User: The target is a bacterial RNA polymerase sigma-70 factor of the ECF subfamily.

Target sequence: MSDDWLAALYDEHARALYAFLLHLAQSEHDAQDVLQGVFCALASKPKTLAGVKNVRSFLLRMAHRRLIDLWRRNRRLEPLEAEPPEIFAPAEDPDAVAFREAASHALAALPTEQRSVVHLKLWENLTFAECAEVLGIPANTAASRYRYGIDKIRDLLRPTLEEWK

Starting minibinder: METEEEREERYRRELEELEREIERLYNDPDLSLDDKMIIDLKIVVFGPEIETAEQAVKFAKILVRVLRNAIRRNRRR

Co-folded model of the target and the binder:
Amino acid sequence: MSDDWLAALYDEHARALYAFLLHLAQSEHDAQDVLQGVFCALASKPKTLAGVKNVRSFLLRMAHRRLIDLWRRNRRLEPLEAEPPEIFAPAEDPDAVAFREAASHALAALPTEQRSVVHLKLWENLTFAECAEVLGIPANTAASRYRYGIDKIRDLLRPTLEEWK
Amino acid sequence: METEEEREERYRRELEELEREIERLYNDPDLSLDDKMIIDLKIVVFGPEIETAEQAVKFAKILVRVLRNAIRRNRRR
């Protein structure tokens, strides 16, 4: 009974939470650690979700907070520079592989705070108010971070744009 | 003789057909979440660069091709 609800919750949300954490942390280890911690905490306190209207946003906020706490404990303010992780599943189509690699590098080139809002807007379809709630920032700050992030991504990916104009 | 307005209307109608096909393919159960994210990123990043109905039709055709290829790959799995 309790195991069924947690397994269903994991099946519905864990991939999305992992993708978010991976974008922010730029570290598979930190992303896995925080993801595990989120679900362990839910297992310990099942009533945490009682009355929650938007479970996905709640889980994203919980994951974000735990990642910040992990960085604070380890005295890291930003991820270590490394090869950006693959945030997309491997593709067999050569055109899809090239675009996914370029997109991964473009996202990694953003400052973490811009990358966070871009992820939430694109992958989670959140409004700026919802992004602000998840990230603990003002809504107008979320909007400006998104604009700057998308402009930078567009500039970095512009060469792939030229082929159809 | 086709006027500029008539050509623009033809592209607009073609675009409407392509957009319905994109919506159908985007909601195909065999389309993976990662494939959906790639489509969304292409739209958000490149959509504002489109200036003409002709360019919009070209972009929509690319999206249909990418979506169809992705669904076929996932079915062969």

Model: Every structure and effect on binding described here comes from computation, not from experiment.

User: Is binding impaired by L41→I in the binder?

Model: Yes, it is predicted to be impaired. L41, in the binder's second helix, rests against target F99, while the isoleucine variant has no reliable docked position. Both residues are hydrophobic, so branching next to the backbone may be the problem. The starting design remains the parent, the design on which new mutations are made.

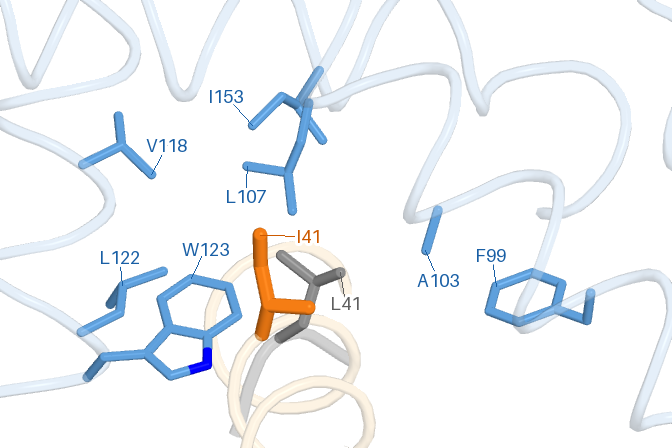
L41→I, with the old side chain gray, the new one orange, and target residues including F99, L122 and I153 blue. In every panel, a dashed line is a polar contact in that particular model; the discussion ignores those that don't recur across predictions.

User: In the model, does V45→E tighten or loosen the complex?

Model: It loosens the modelled complex. Binder V45, in helix 2, lies against target R154 and hydrogen-bonds to it through the backbone. With glutamate, the binder's placement is uncertain. Despite the nearby arginine, this spot seems to prefer a nonpolar side chain.

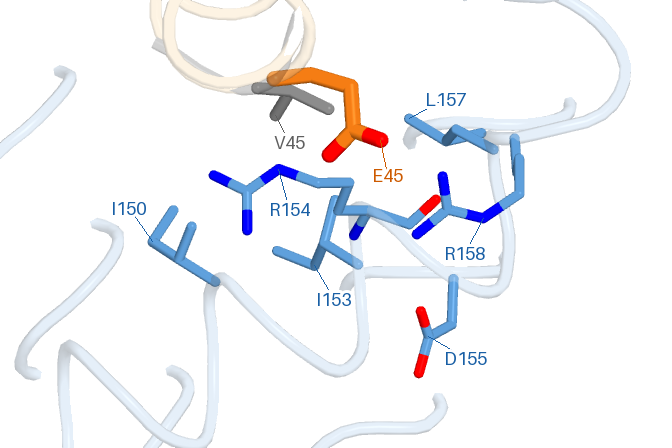
V45→E laid onto the parent's pose, near target I153, R154 and L157.

User: Which word fits the F46→L variant's binding: stronger or weaker?

Model: Weaker, by prediction. From helix 2, binder F46 touches target F99, L157, L161 and W164. Leucine probably fills this hydrophobic patch less fully, though the model offers no dependable complex to confirm that.

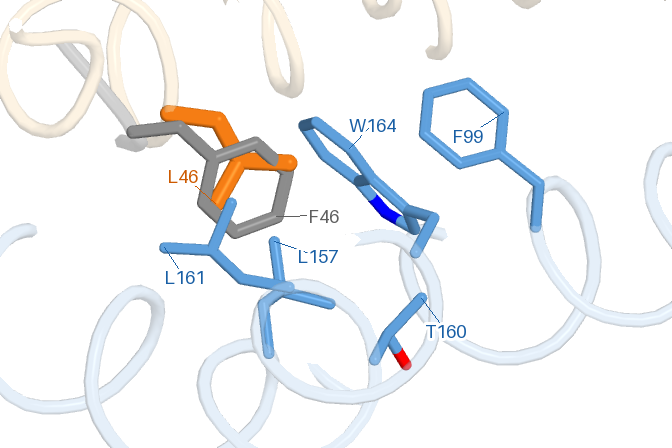
F46→L among target F99, L157, L161 and W164.

User: Is binding enhanced by F59→W?

Model: No, predicted binding is diminished. F59, in binder helix 3, meets target W164, and the variant cannot be placed with confidence. Tryptophan's larger ring system may not fit there.

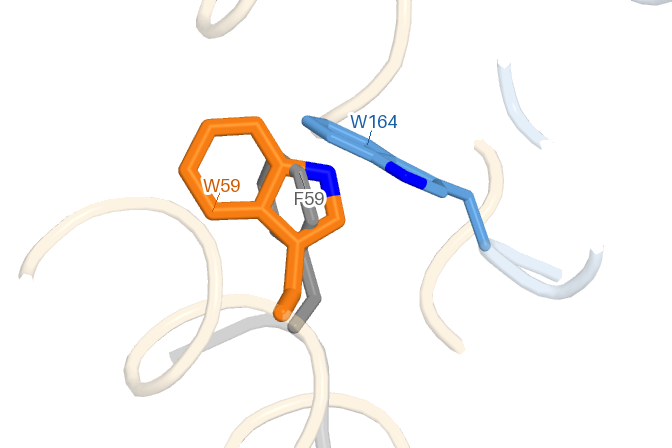
F59→W beside target W164.

User: Up, down, or flat: binding after M37→G?

Model: Up, and by a lot, in the prediction. M37 in binder helix 2 leans on target W123, whereas glycine only grazes L122 and W123. Binder I38, L41 and V45 gain contacts with target W123, L122 and L161 respectively, although V44, F46 and E49 give some up. Removing the side chain may let the helix settle better against the target. This variant becomes the parent.

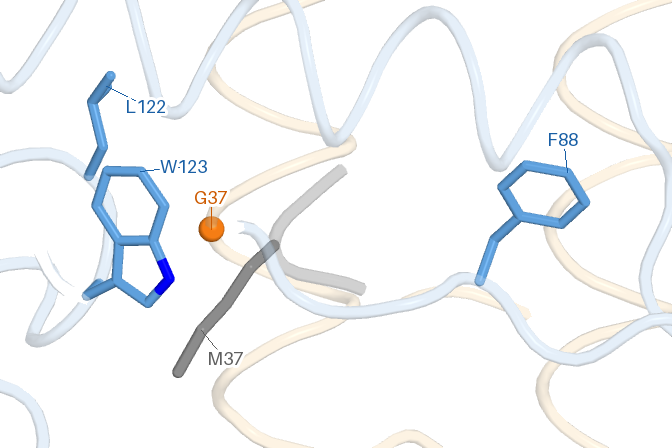
M37→G near target F88, L122 and W123.

User: Does D40→I impair binding?

Model: Yes, predicted binding is badly impaired. Either residue at this helix 2 position touches target L122. Elsewhere, binder I38 loses target R100, V45 trades L157 and L161 for I153, and F46 gains L157 and T160. These mixed changes don't clearly explain so large a drop.

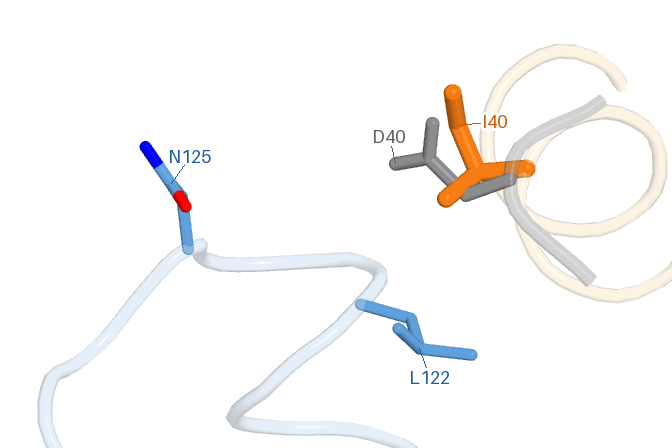
D40→I beside target L122 and N125.

User: Does R65→H tighten or loosen the complex?

Model: Neither; the modelled complex is about as tight as before. R65 in binder helix 3 forms a salt bridge with target D93, while histidine makes no lasting contact. That bridge appears dispensable, but with no advantage to the swap, the parent keeps R65.

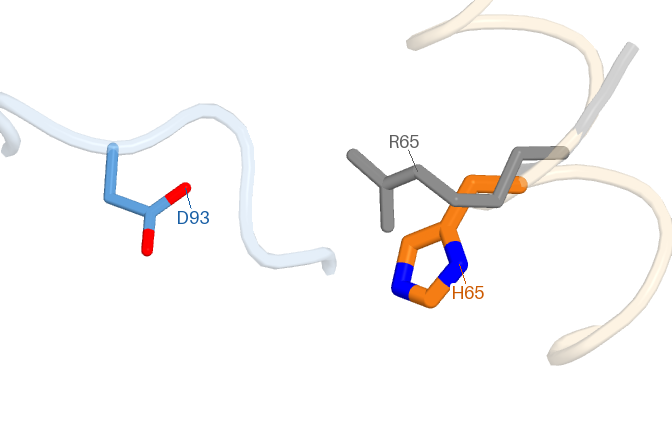
R65→H near target D93.

User: Stronger or weaker with L41→T?

Model: Much weaker, according to the model. In this parent, binder L41 nestles against target L122 and I153; with threonine, no trustworthy pose emerges. Threonine is smaller and more polar, and it branches next to the backbone as isoleucine does. Both results suggest that leucine's shape matters.

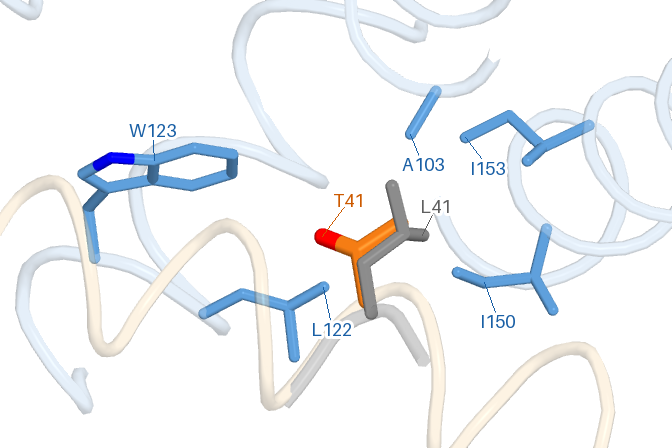
L41→T among target A103, L122, W123 and I153.

User: Does the K42→D variant show enhanced binding?

Model: Yes, predicted binding is enhanced. Lysine and aspartate both contact target F99 from helix 2, but the surrounding packing changes. Binder I38 exchanges target F99 for S104, V45 exchanges L157 and L161 for I153, and F46 regains L157. No new salt bridge appears, so the contacts don't show why reversing the charge helps. The new parent carries M37→G/K42→D.

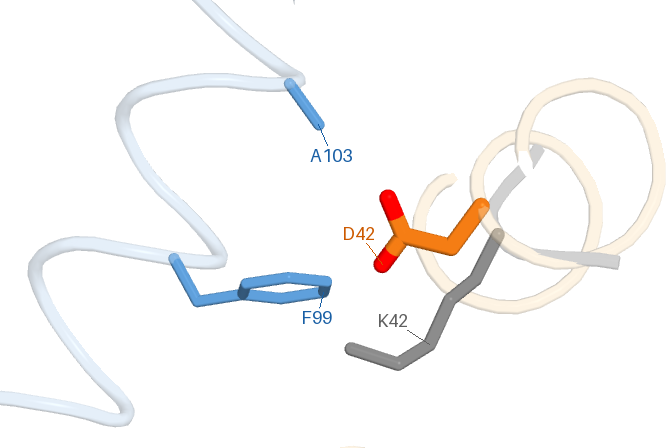
K42→D beside target F99 and A103.

User: After F46→S, is binding up, down, or flat?

Model: Sharply down in the model. Binder F46 contacts target F99, L157 and L161. Serine keeps only L161 of these and adds a hydrogen bond to W164. The binder also shifts, and its D34 loses its hydrogen bonds to target W123. Together with the leucine result, this points to a need for a large hydrophobic ring.

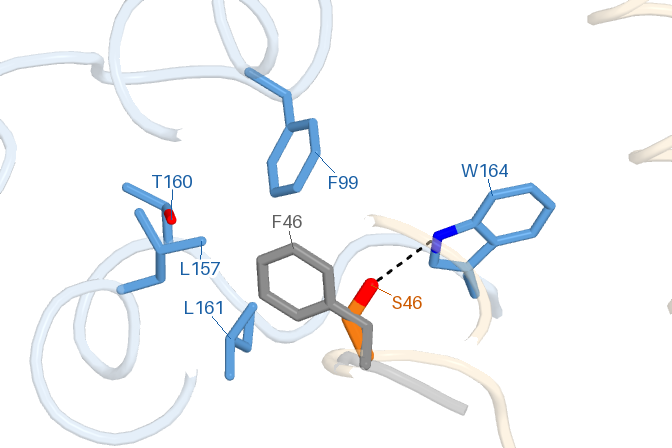
F46→S among target F99, L157, L161 and W164.

User: Is binding impaired by G37→W?

Model: Yes, severely, as computed. Where glycine hardly reaches the target, tryptophan presses on its A19 and W123. Meanwhile, binder D34 and I38 lose their hold on W123. As with methionine, bulk here seems to keep neighbouring residues from their own contacts, so G37 stays.

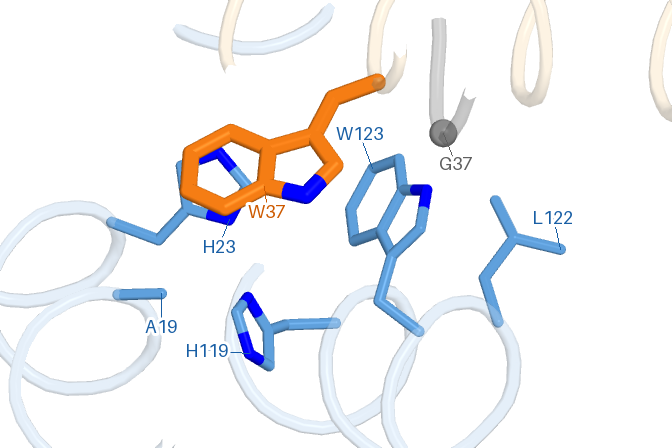
G37→W near target A19, H23, L122 and W123.

User: Does I62→M make the complex tighter or looser?

Model: Neither; predicted binding is about the same. I62 in binder helix 3 sits against target F99 and W164. Methionine keeps both and also reaches D95 and A96, while binder D34 loses a hydrogen bond to target W123. Touching more residues brings no clear gain, and I62 is retained.

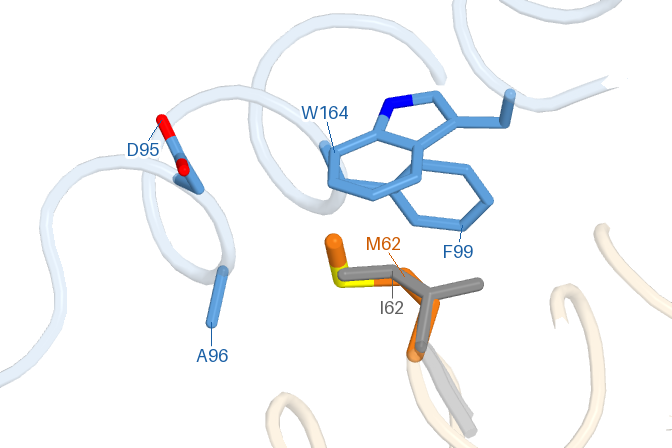
I62→M among target D95, A96, F99 and W164.

User: Pick the word for V44→E: stronger or weaker?

Model: Neither; the predictions are about equal. V44 in binder helix 2 touches target I150 and makes a backbone hydrogen bond to R154. Glutamate preserves both and adds packing and a hydrogen bond with target Y146. The cost of partly shielding a charge from water may cancel that gain. The parent is unchanged.

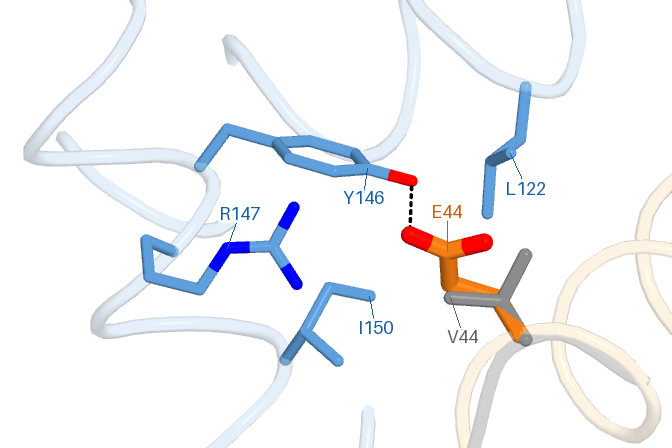
V44→E near target Y146, R147 and I150.

User: Is binding enhanced by R76→N?

Model: No, it is essentially unaltered in the model. R76, at the end of binder helix 3, forms a salt bridge with target E92, whereas asparagine finds no steady partner. New hydrogen bonds from binder N69 and R72 to the backbone of target D93 and A91 may compensate. The parent keeps R76.

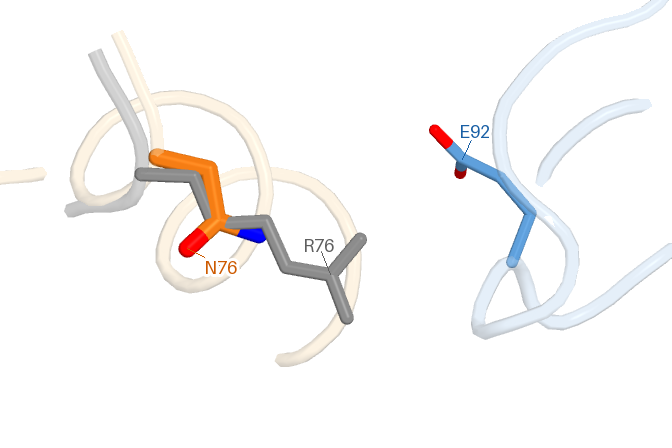
R76→N beside target E92.

User: Up, down, or flat with V66→A?

Model: Down, by prediction. V66 in binder helix 3 covers target A96 and F99, which alanine seems too short to reach. The salt bridges from binder R65 to target D93 and from R76 to E92 also disappear, as does a hydrogen bond from D34 to target W123.

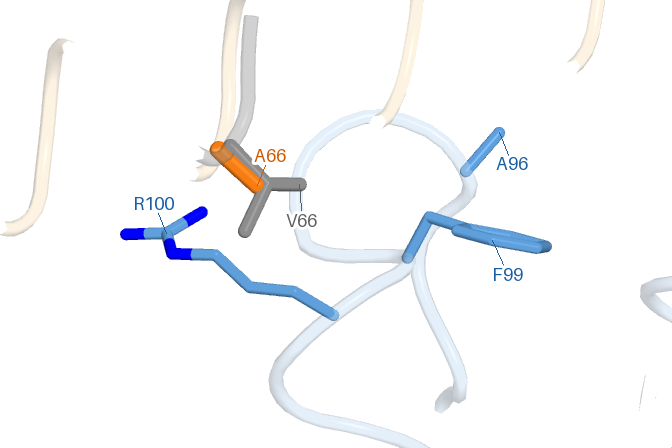
V66→A near target A96, F99 and R100.

User: Which design comes out best overall?

Model: The M37→G/K42→D variant. It is predicted to bind far better than the starting design, and its interface is modelled with confidence.

Its sequence: METEEEREERYRRELEELEREIERLYNDPDLSLDDKGIIDLDIVVFGPEIETAEQAVKFAKILVRVLRNAIRRNRRR

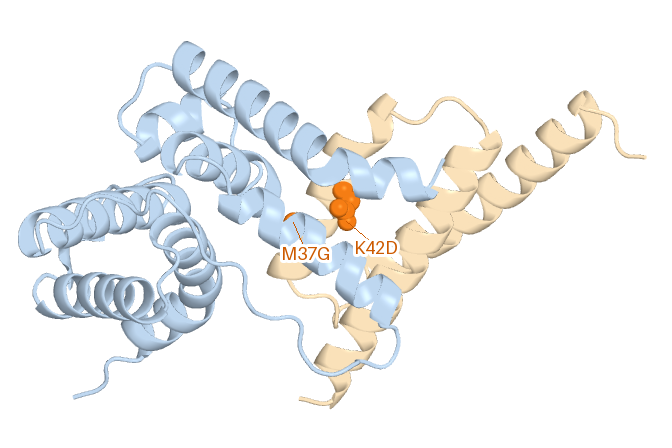
The whole final complex, with the target pale blue, the binder pale orange and the M37→G/K42→D positions as orange spheres.

User: What does this target want from a binder?

Model: The predictions favor a hydrophobic face on binder helix 2: leucine at 41 against target L122 and I153, valine at 45 against I153 and R154, and phenylalanine at 46 against F99, L157 and L161. They also favor glycine at 37, apparently leaving room for binder D34 and I38 to engage target W123, and aspartate over lysine at 42.

On binder helix 3, they favor valine at 66 against target A96 and F99, with isoleucine or methionine at 62 against F99 and W164. Binder D35 forms a salt bridge with target R100, and E49 with R154 and R158, though no variant tests their worth. The bridges from binder R65 and R76 each seem expendable alone, and position 44 tolerates glutamate.

In the binder, the predictions argue against bulk at 37, isoleucine at 40, branching next to the backbone at 41, glutamate at 45, tryptophan at 59, and smaller side chains at 46 or 66.